# Sequence changes in a nanobody against a DUF2218 domain-containing protein

The target was a DUF2218 domain-containing protein from *Fulvimarina*, and the binder was a nanobody. Both chains are numbered sequentially from their first residue.

Target sequence: MPASSTTFQTENATRYKQAMAKHFGHKIPVEETESAAVLGFEIGSGTIAITGDGLALTASSASADDLATIEDVLERHLERFAFREEFPKLHWQRAEAGEEG

Starting binder sequence: EVQLVESGGGLVQPGGSLRLSCAASGFAFLLQLMAWFRQAPGKEREGVSGIDIMLDITYYADSVKGRFTISSDNAKNTVYLQMNSLRPEDTAVYYCARTKKYSGGGLSVSEYAYWGKGTLVTVSS

The predicted pose of the binder on its target:
Amino acid sequence: MPASSTTFQTENATRYKQAMAKHFGHKIPVEETESAAVLGFEIGSGTIAITGDGLALTASSASADDLATIEDVLERHLERFAFREEFPKLHWQRAEAGEEG
Amino acid sequence: EVQLVESGGGLVQPGGSLRLSCAASGFAFLLQLMAWFRQAPGKEREGVSGIDIMLDITYYADSVKGRFTISSDNAKNTVYLQMNSLRPEDTAVYYCARTKKYSGGGLSVSEYAYWGKGTLVTVSS
Repeated sequence: MPASSTTFQTENATRYKQAMAKHFGHKIPVEETESAAVLGFEIGSGTIAITGDGLALTASSASADDLATIEDVLERHLERFAFREEFPKLHWQRAEAGEEG
Repeated sequence: EVQLVESGGGLVQPGGSLRLSCAASGFAFLLQLMAWFRQAPGKEREGVSGIDIMLDITYYADSVKGRFTISSDNAKNTVYLQMNSLRPEDTAVYYCARTKKYSGGGLSVSEYAYWGKGTLVTVSS
């Protein structure tokens, strides 16, 4: 399954993860733990995970177009909550489709 | 398949109201940044109002603030534009649009990749 990931360095990772999980949870299924949130989109999934340096975001979907949509949704929502920081264009790296094949 | 179908246009007197609808296909509706644009005869297409459906954030051109309201009904995959206090200058074909990828927000035509066929609004006595 196509997947991609990116990172965002911040000291506010917990605040942003919690805000995003709460906001998405009003509209889609969200499974949240202390360190991560898993977002259940009909077209695929996304994750927001706290790391030592900030956040790691991942996206997965069966198609490249839907993968790009999830990347965009995650990035623009993170940018919204990070309004007090400089927010760089995130660089998403595609993971190879793997173990099912 | 992205399909956008506008409806609700018509002839209305100055000071009147109309409600436009844009029916969008696909479950991805919640993930969209959508907008209304308009194009009057002989003029360039201009942004009117936009909505980031997942964030519940709305945008308005200065010329329509306080008169127009954008909203969505997520269960029906539909975006609405309530237009009040209509003026002859609002006469235009109104287009529903959505982004392919959001890179800055707002109402720039270049950020929108999918367009409906439009619905005509005429404000005249």

Structures and outcomes alike were computed with a prediction model; nothing here was measured in an assay.

## 1. Candidate L55T

Seemingly, the L55T variant's predicted affinity for the target was the same as that of the starting design, which therefore stayed in place. Leu55, in the second binding loop (CDR2), had rested against the target's His23, His77 and Arg80. Thr55 kept the two histidines and lost the arginine. The shorter side chain probably still covered enough of this surface for the loss to cost little.

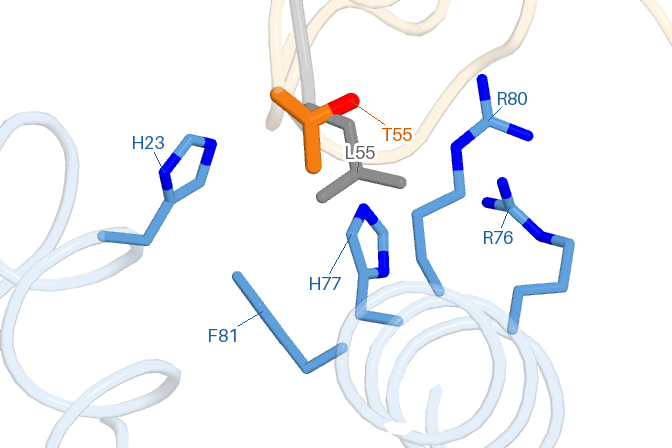
Close-up of L55T, with the old side chain in gray, the new one in orange and the target's residues, including His23, His77 and Arg80, in blue. Each close-up shows one of several predicted models, with close polar atoms joined by dashes; only those that persist from model to model count as bonds in the text.

## 2. Candidate A28P

Where A28P was made, this binder's predicted affinity climbed, and the swap was carried forward. Ala28, in the first binding loop (CDR1), had only grazed the target's Ile43, whereas Pro28 lay firmly against it. Elsewhere, the binder's Tyr102 gained a hydrogen bond to the target's Glu71. The likely reason is size: proline offers isoleucine more nonpolar surface than alanine does.

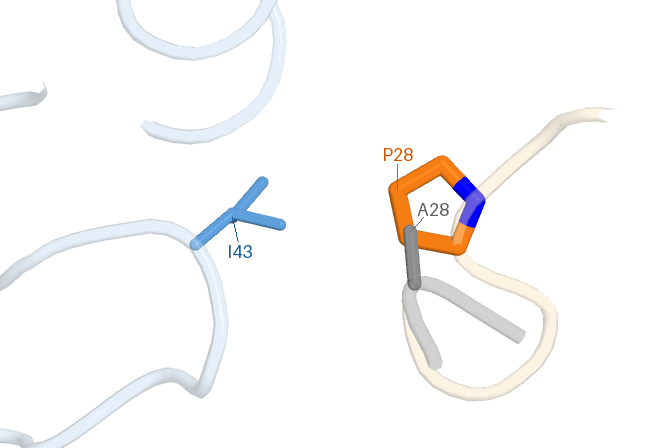
Close-up of A28P beside the target's Ile43.

## 3. Candidate L31I

Now, when it came to L31I, predicted binding to the target got much worse, and the swap was dropped. In the best design so far, Leu31 of CDR1 nestled among the target's Phe41, Ile43, Thr69 and Val73, and its backbone formed a hydrogen bond to Arg76. With Ile31, the model found no dependable placement for the binder, so no new contacts can be compared. Isoleucine is about as greasy as leucine, which suggests that the shape of the side chain mattered here, not just its nonpolar character.

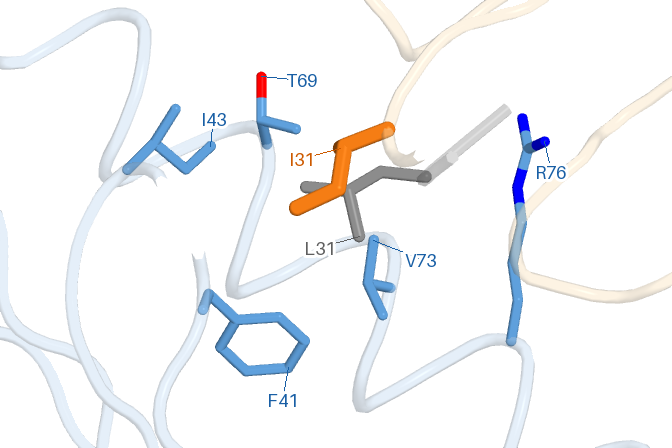
Close-up of L31I with the target's Phe41, Ile43, Thr69, Val73 and Arg76.

## 4. Candidate L33F + L55S + D56I + Y102K

The predicted change in binding for L33F + L55S + D56I + Y102K was a large decrease, and the best design so far was retained. Before the swaps, Leu33 in CDR1 touched the target's Arg76, and Leu55 in CDR2 covered His23, His77 and Phe81. Asp56, also in CDR2, held Lys27 in a salt bridge. Tyr102, in the third loop (CDR3), lay against Glu71 and Asp72, with a hydrogen bond to Glu71 and another from its backbone to Asp72. No reliable pose emerged for the variant. Isoleucine cannot replace aspartate's charge opposite Lys27, which may have contributed, but the four swaps came together and none can be singled out.

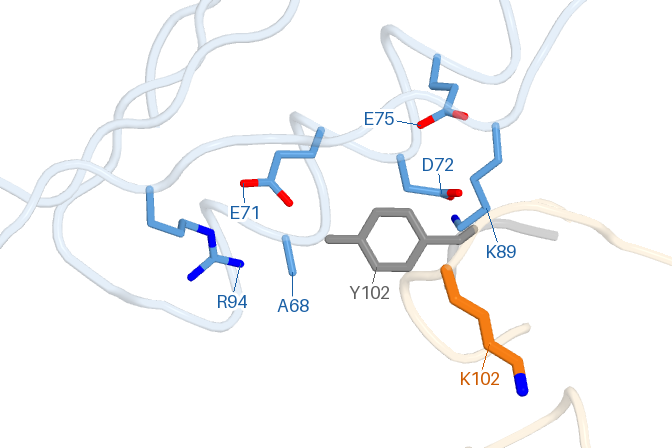
Close-up of Y102K, with target residues including Glu71, Asp72 and Glu75.

## 5. Candidate L33D + D52W + M54N + K101W

Seemingly, the L33D + D52W + M54N + K101W variant's predicted affinity for the target, compared with that of the best design so far, was far lower. It was not kept. Leu33 had touched the target's Arg76. Asp52, in CDR2, had formed a salt bridge with that same arginine, as well as touching and hydrogen-bonding to His77. Met54 had covered Phe24, Lys27 and His77, with a backbone hydrogen bond to Lys27, while Lys101 in CDR3 had paired with Asp65 and lain against Ala68. The model could not place the variant with any certainty. Two charged partners of the target were lost at once, a plausible source of trouble, though the blame cannot be divided among the swaps.

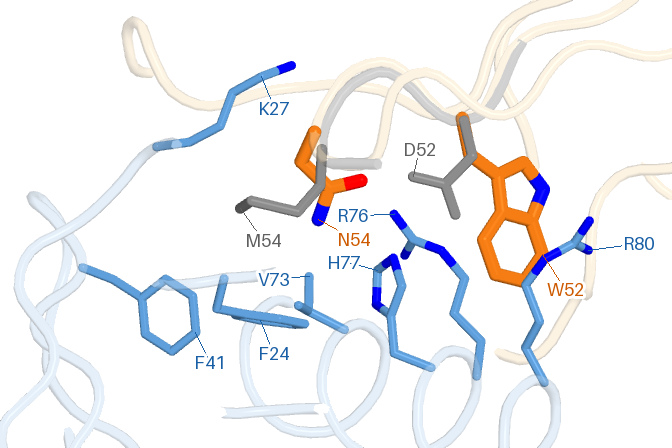
Close-up of M54N and D52W, the variant laid onto the earlier design's pose, with target residues including Phe24, Lys27, Arg76 and His77.

## 6. Candidate L31T

Where L31T was made, this binder's predicted affinity slipped badly, and the best design so far stood. The swap replaced the same Leu31 that sat among the target's Phe41, Ile43, Thr69 and Val73, with its backbone bonded to Arg76. Again no trustworthy pose resulted. Threonine is smaller and more polar than leucine, and so probably a poor filler for this largely nonpolar site.

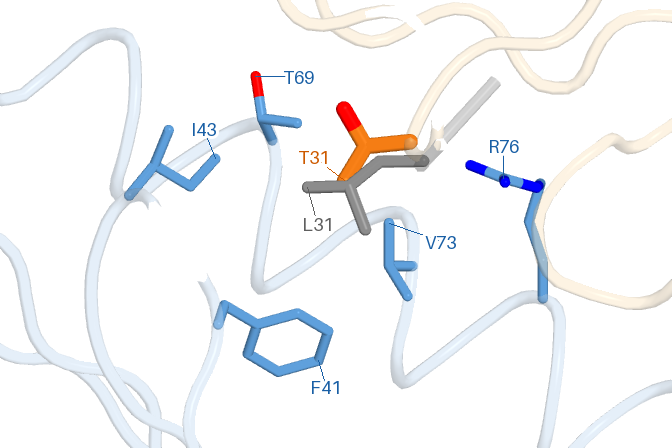
Close-up of L31T with the target's Phe41, Ile43, Thr69, Val73 and Arg76.

## 7. Candidate L30V + L31P + D56F + K101E

Now, when it came to L30V + L31P + D56F + K101E, predicted binding to the target got much worse, and the candidate was set aside. Leu30 had lain against the target's Lys27, and Asp56 had formed a salt bridge with that lysine. Leu31 had occupied its site around Phe41 and Ile43, and Lys101 had paired with Asp65. The variant gave no settled pose. K101E would have set a negative charge near the negative Asp65, and D56F removed the charge facing Lys27; either could have hurt, but the combination does not show which swap did.

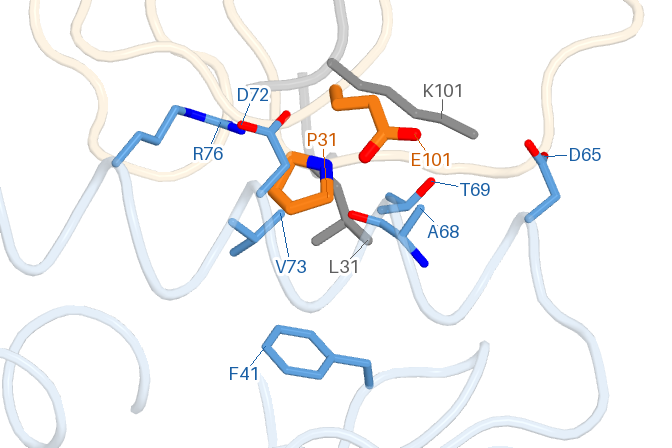
Close-up of L31P and K101E, the variant laid onto the earlier design's pose, with target residues including Phe41, Asp65, Val73 and Arg76.

## 8. Candidate I53L + L55F + Y59F + Y102D

The predicted change in binding for I53L + L55F + Y59F + Y102D was none, so the best design so far was unchanged. Residue 53, in CDR2, kept its backbone hydrogen bond to the target's Lys27. Phe55 held His23, His77 and Phe81 and added Phe24. Phe59 lost the hydrogen bond that Tyr59 had made to Arg80, and Asp102 gave up all of Tyr102's contacts with Glu71 and Asp72. Met54 newly reached Ile28, while Leu30 let go of Lys27. The broader aromatic surface at position 55 may have offset some of the losses, but the swaps were not tested apart.

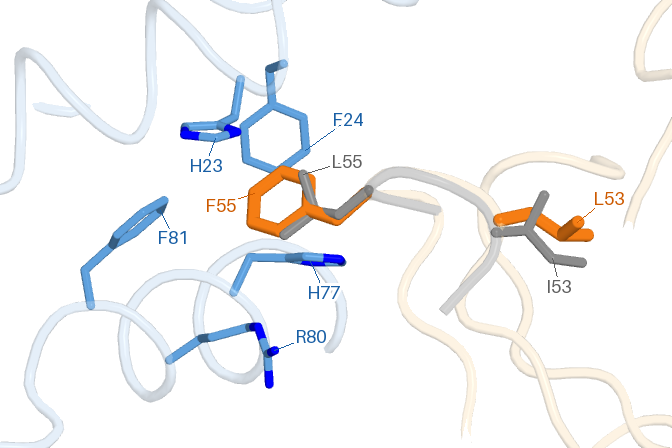
Close-up of L55F and I53L, with target residues including His23, Phe24, His77 and Phe81.

## 9. Candidate Q32Y

Seemingly, the Q32Y variant's predicted affinity for the target, compared with that of the best design so far, was higher, and the swap was carried forward. Gln32, in CDR1, had only skimmed the target's Thr69 and Arg76, and Tyr32 made no lasting contact at all. The differences lay elsewhere. Met54 gained a backbone hydrogen bond to His23 and contact with Phe41, and Leu55 reached Arg80. In exchange, Leu31 lost Val73 and its backbone bond to Arg76, and Leu33 lost Arg76. Any benefit was therefore probably indirect, and the contacts do not show how it arose.

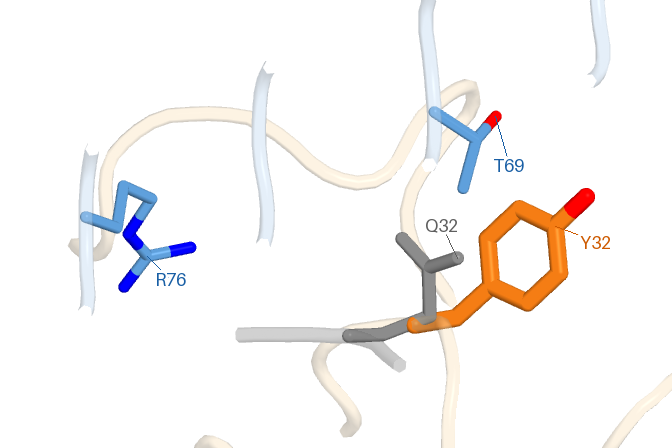
Close-up of Q32Y near the target's Thr69 and Arg76.

## 10. Candidate V109L

Where V109L was made, this binder's predicted affinity was preserved, and the best design so far remained as it was. Neither Val109 nor Leu109, in CDR3, made a steady contact with the target. A modest change in size between two nonpolar side chains, away from the interface, would be expected to matter little.

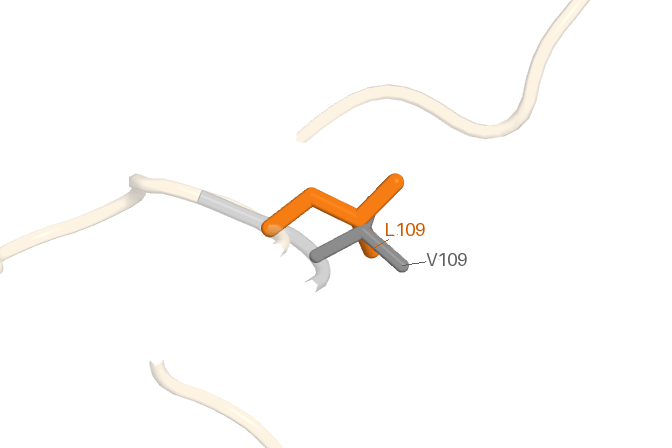
Close-up of V109L, where no target residue is close enough to be drawn.

## 11. Candidate G104S

Now, when it came to G104S, predicted binding to the target got worse, and the swap was rejected. Gly104, in CDR3, sat at the margin of contact with the target's Arg76, and so did Ser104. The listed contacts do not explain the decline.

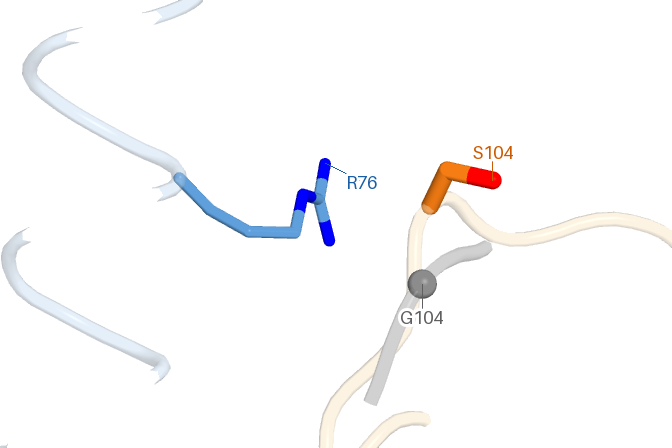
Close-up of G104S near the target's Arg76.

## 12. Candidate I53L + I57E + S103R + S108A

The predicted change in binding for I53L + I57E + S103R + S108A was an increase, and all four swaps were carried forward. The clearest new contact was in CDR2. Ile57 had merely lain against the target's Arg80, whereas Glu57 kept that contact and formed salt bridges with both Arg76 and Arg80. Leu53 preserved the backbone hydrogen bond to Lys27. In CDR3, Arg103 brushed Arg76 just as Ser103 had, and residue 108 stayed clear of the target before and after. A negative charge between two arginines is a likely contributor, but the gain belongs to the set, since no swap was tried alone.

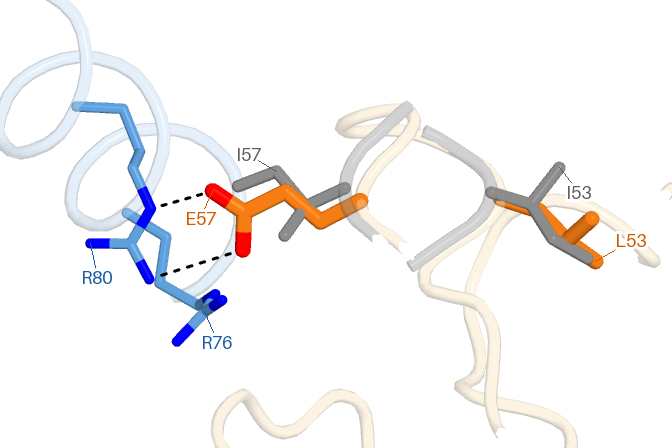
Close-up of I57E and I53L with the target's Arg76 and Arg80.

## 13. Candidate P28T + L55M + D56N + E57R

Seemingly, the P28T + L55M + D56N + E57R variant's predicted affinity for the target, compared with that of the best design so far, was far lower, and none of its swaps was kept. Thr28 retained the target's Glu42, with a hydrogen bond, but lost Ile43. Met55 held Arg76, His77 and Arg80 and added a backbone hydrogen bond to Arg80. Asn56 kept only a hydrogen bond to Lys27 where Asp56 had made a salt bridge. Arg57 replaced Glu57's two salt bridges with a positive charge close to the positive Arg80. That repulsion is a reasonable suspect, though not an isolated one.

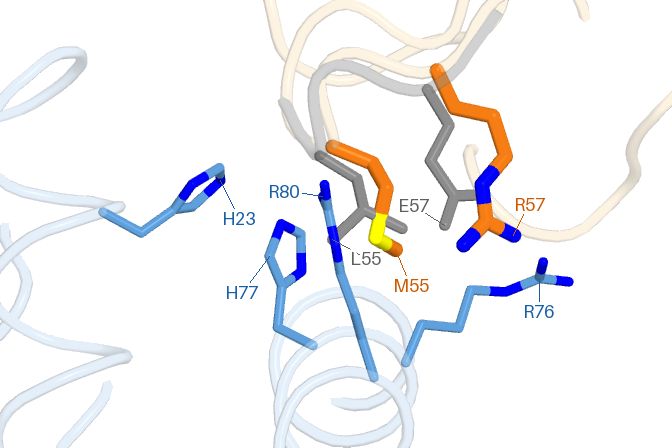
Close-up of L55M and E57R, with target residues including Arg76, His77 and Arg80.

## 14. Candidate L53M

Where L53M was made, this binder's predicted affinity was preserved, and Leu53 stayed in the best design so far. The backbone of residue 53 bonded to the target's Lys27 with either side chain. Because that contact comes from the backbone, exchanging one nonpolar side chain for another probably left it undisturbed.

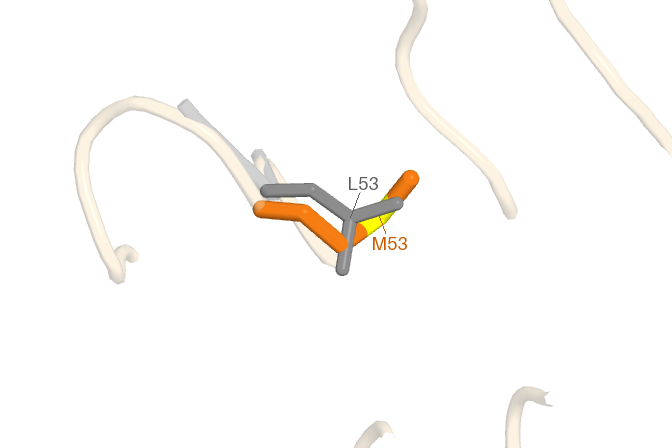
Close-up of L53M, where no target residue is close enough to be drawn.

## 15. Candidate D56Y

Now, when it came to D56Y, predicted binding to the target got much worse, and Asp56 was retained. Asp56 had formed a salt bridge with the target's Lys27. Tyr56 still lay against that lysine but carried no charge to pair with it, and the neighboring backbone bond from Leu53 to Lys27 disappeared as well. The lost charge pairing is the likeliest reason, and here the swap stood alone.

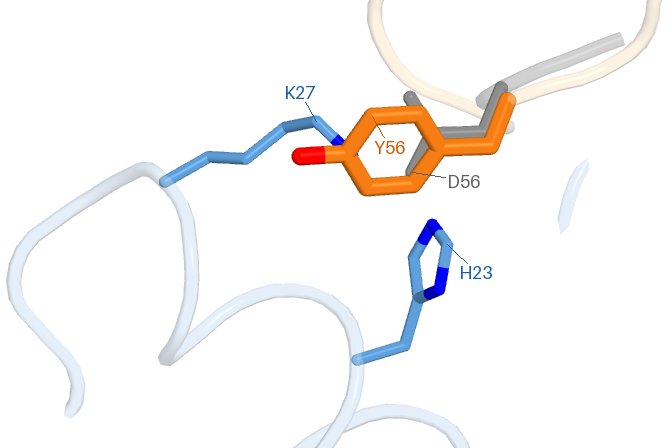
Close-up of D56Y with the target's His23 and Lys27.

## 16. Candidate Y102F

The predicted change in binding for Y102F was a decrease, and the best design so far kept its tyrosine. Tyr102 had rested on the target's Asp72, Val73 and Arg76; Phe102 merely skirted Asp72 and Arg76. Other contacts were reshuffled. Leu31 gained Val73, Asp52 a hydrogen bond to His77, and Leu55 His23, while Pro28 lost Glu42 and Met54 lost both Phe41 and its backbone bond to His23. The two side chains differ only by a hydroxyl group, so its polarity may have helped tyrosine sit beside these charged residues.

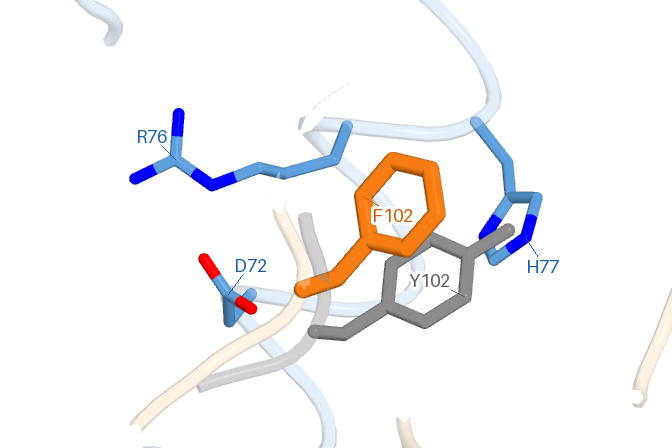
Close-up of Y102F, the old binder laid onto the new pose, with the target's Asp72, Arg76 and His77.

## 17. Candidate L31Q

Seemingly, the L31Q variant's predicted affinity for the target, compared with that of the best design so far, was far lower, and the swap was not adopted. Leu31 had lain against the target's Phe41 and Ile43. The binder shifted in its pose, and Gln31 instead touched Lys27 and Ile28, its side chain hydrogen-bonding to the backbone of Lys27. Leu55 gained Val73 and a backbone bond to Arg80, and Met54 gained Val73, but Met54 lost Lys27 and its backbone bond to His23, and Pro28 lost Glu42. A polar side chain probably suited the nonpolar site poorly, and the new hydrogen bond did not make up for it.

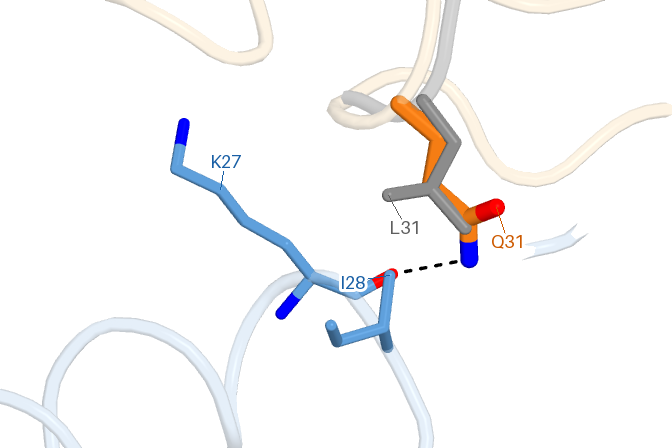
Close-up of L31Q, the old binder laid onto the new pose, with the target's Lys27 and Ile28.

## The best design and what this target wants

The best design overall was the one reached with I53L + I57E + S103R + S108A, which also carried A28P and Q32Y. Its predicted affinity was far higher than that of the starting design, although its modelled interface was only moderately confident.

Final binder sequence: EVQLVESGGGLVQPGGSLRLSCAASGFPFLLYLMAWFRQAPGKEREGVSGIDLMLDETYYADSVKGRFTISSDNAKNTVYLQMNSLRPEDTAVYYCARTKKYRGGGLAVSEYAYWGKGTLVTVSS

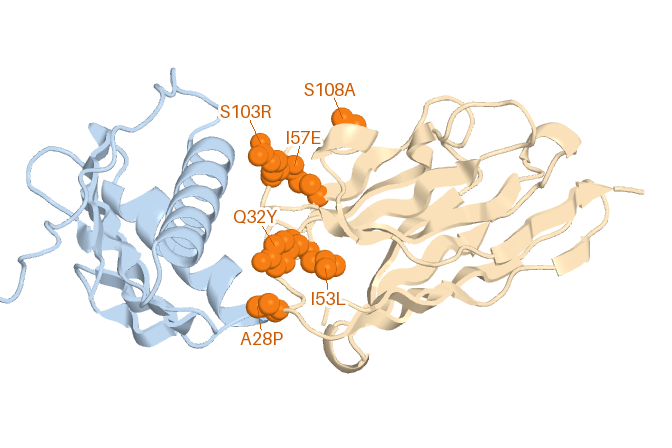
The whole final complex, with the target in pale blue, the binder in pale orange and the side chains that differ from the start as orange spheres.

The predictions favored a binder that joins a nonpolar contact to well-placed negative charge. The nonpolar part centered on the target's Phe41 and Ile43. Leu31 served it best: isoleucine, threonine and glutamine each failed badly there alone, so both the shape and the nonpolar character of leucine seem to be needed. Pro28 added useful contact with Ile43.

The charged part faced the target's Lys27, Arg76 and Arg80. Asp56 should stay acidic, since tyrosine alone was costly and every combination that replaced this aspartate also fared far worse. Glutamate at position 57 appeared favorable and arginine unfavorable, though both were tested only in company.

Tyr102 was preferred over phenylalanine beside Asp72 and Arg76, yet a combination containing Y102D broke even, so that preference is less firm. Position 55 was more forgiving: threonine was tolerated alone and phenylalanine within a group. Position 53 accepted leucine or methionine, its useful bond coming from the backbone. Met54 made many contacts but was changed only once, in a group, so its own importance remains open.

The predictions also advised against replacing Gly104 with serine, and favored Tyr32, without showing why in either case. Above all, they argued against reshaping residue 31, removing the negative charge opposite Lys27, or placing positive charge beside Arg80.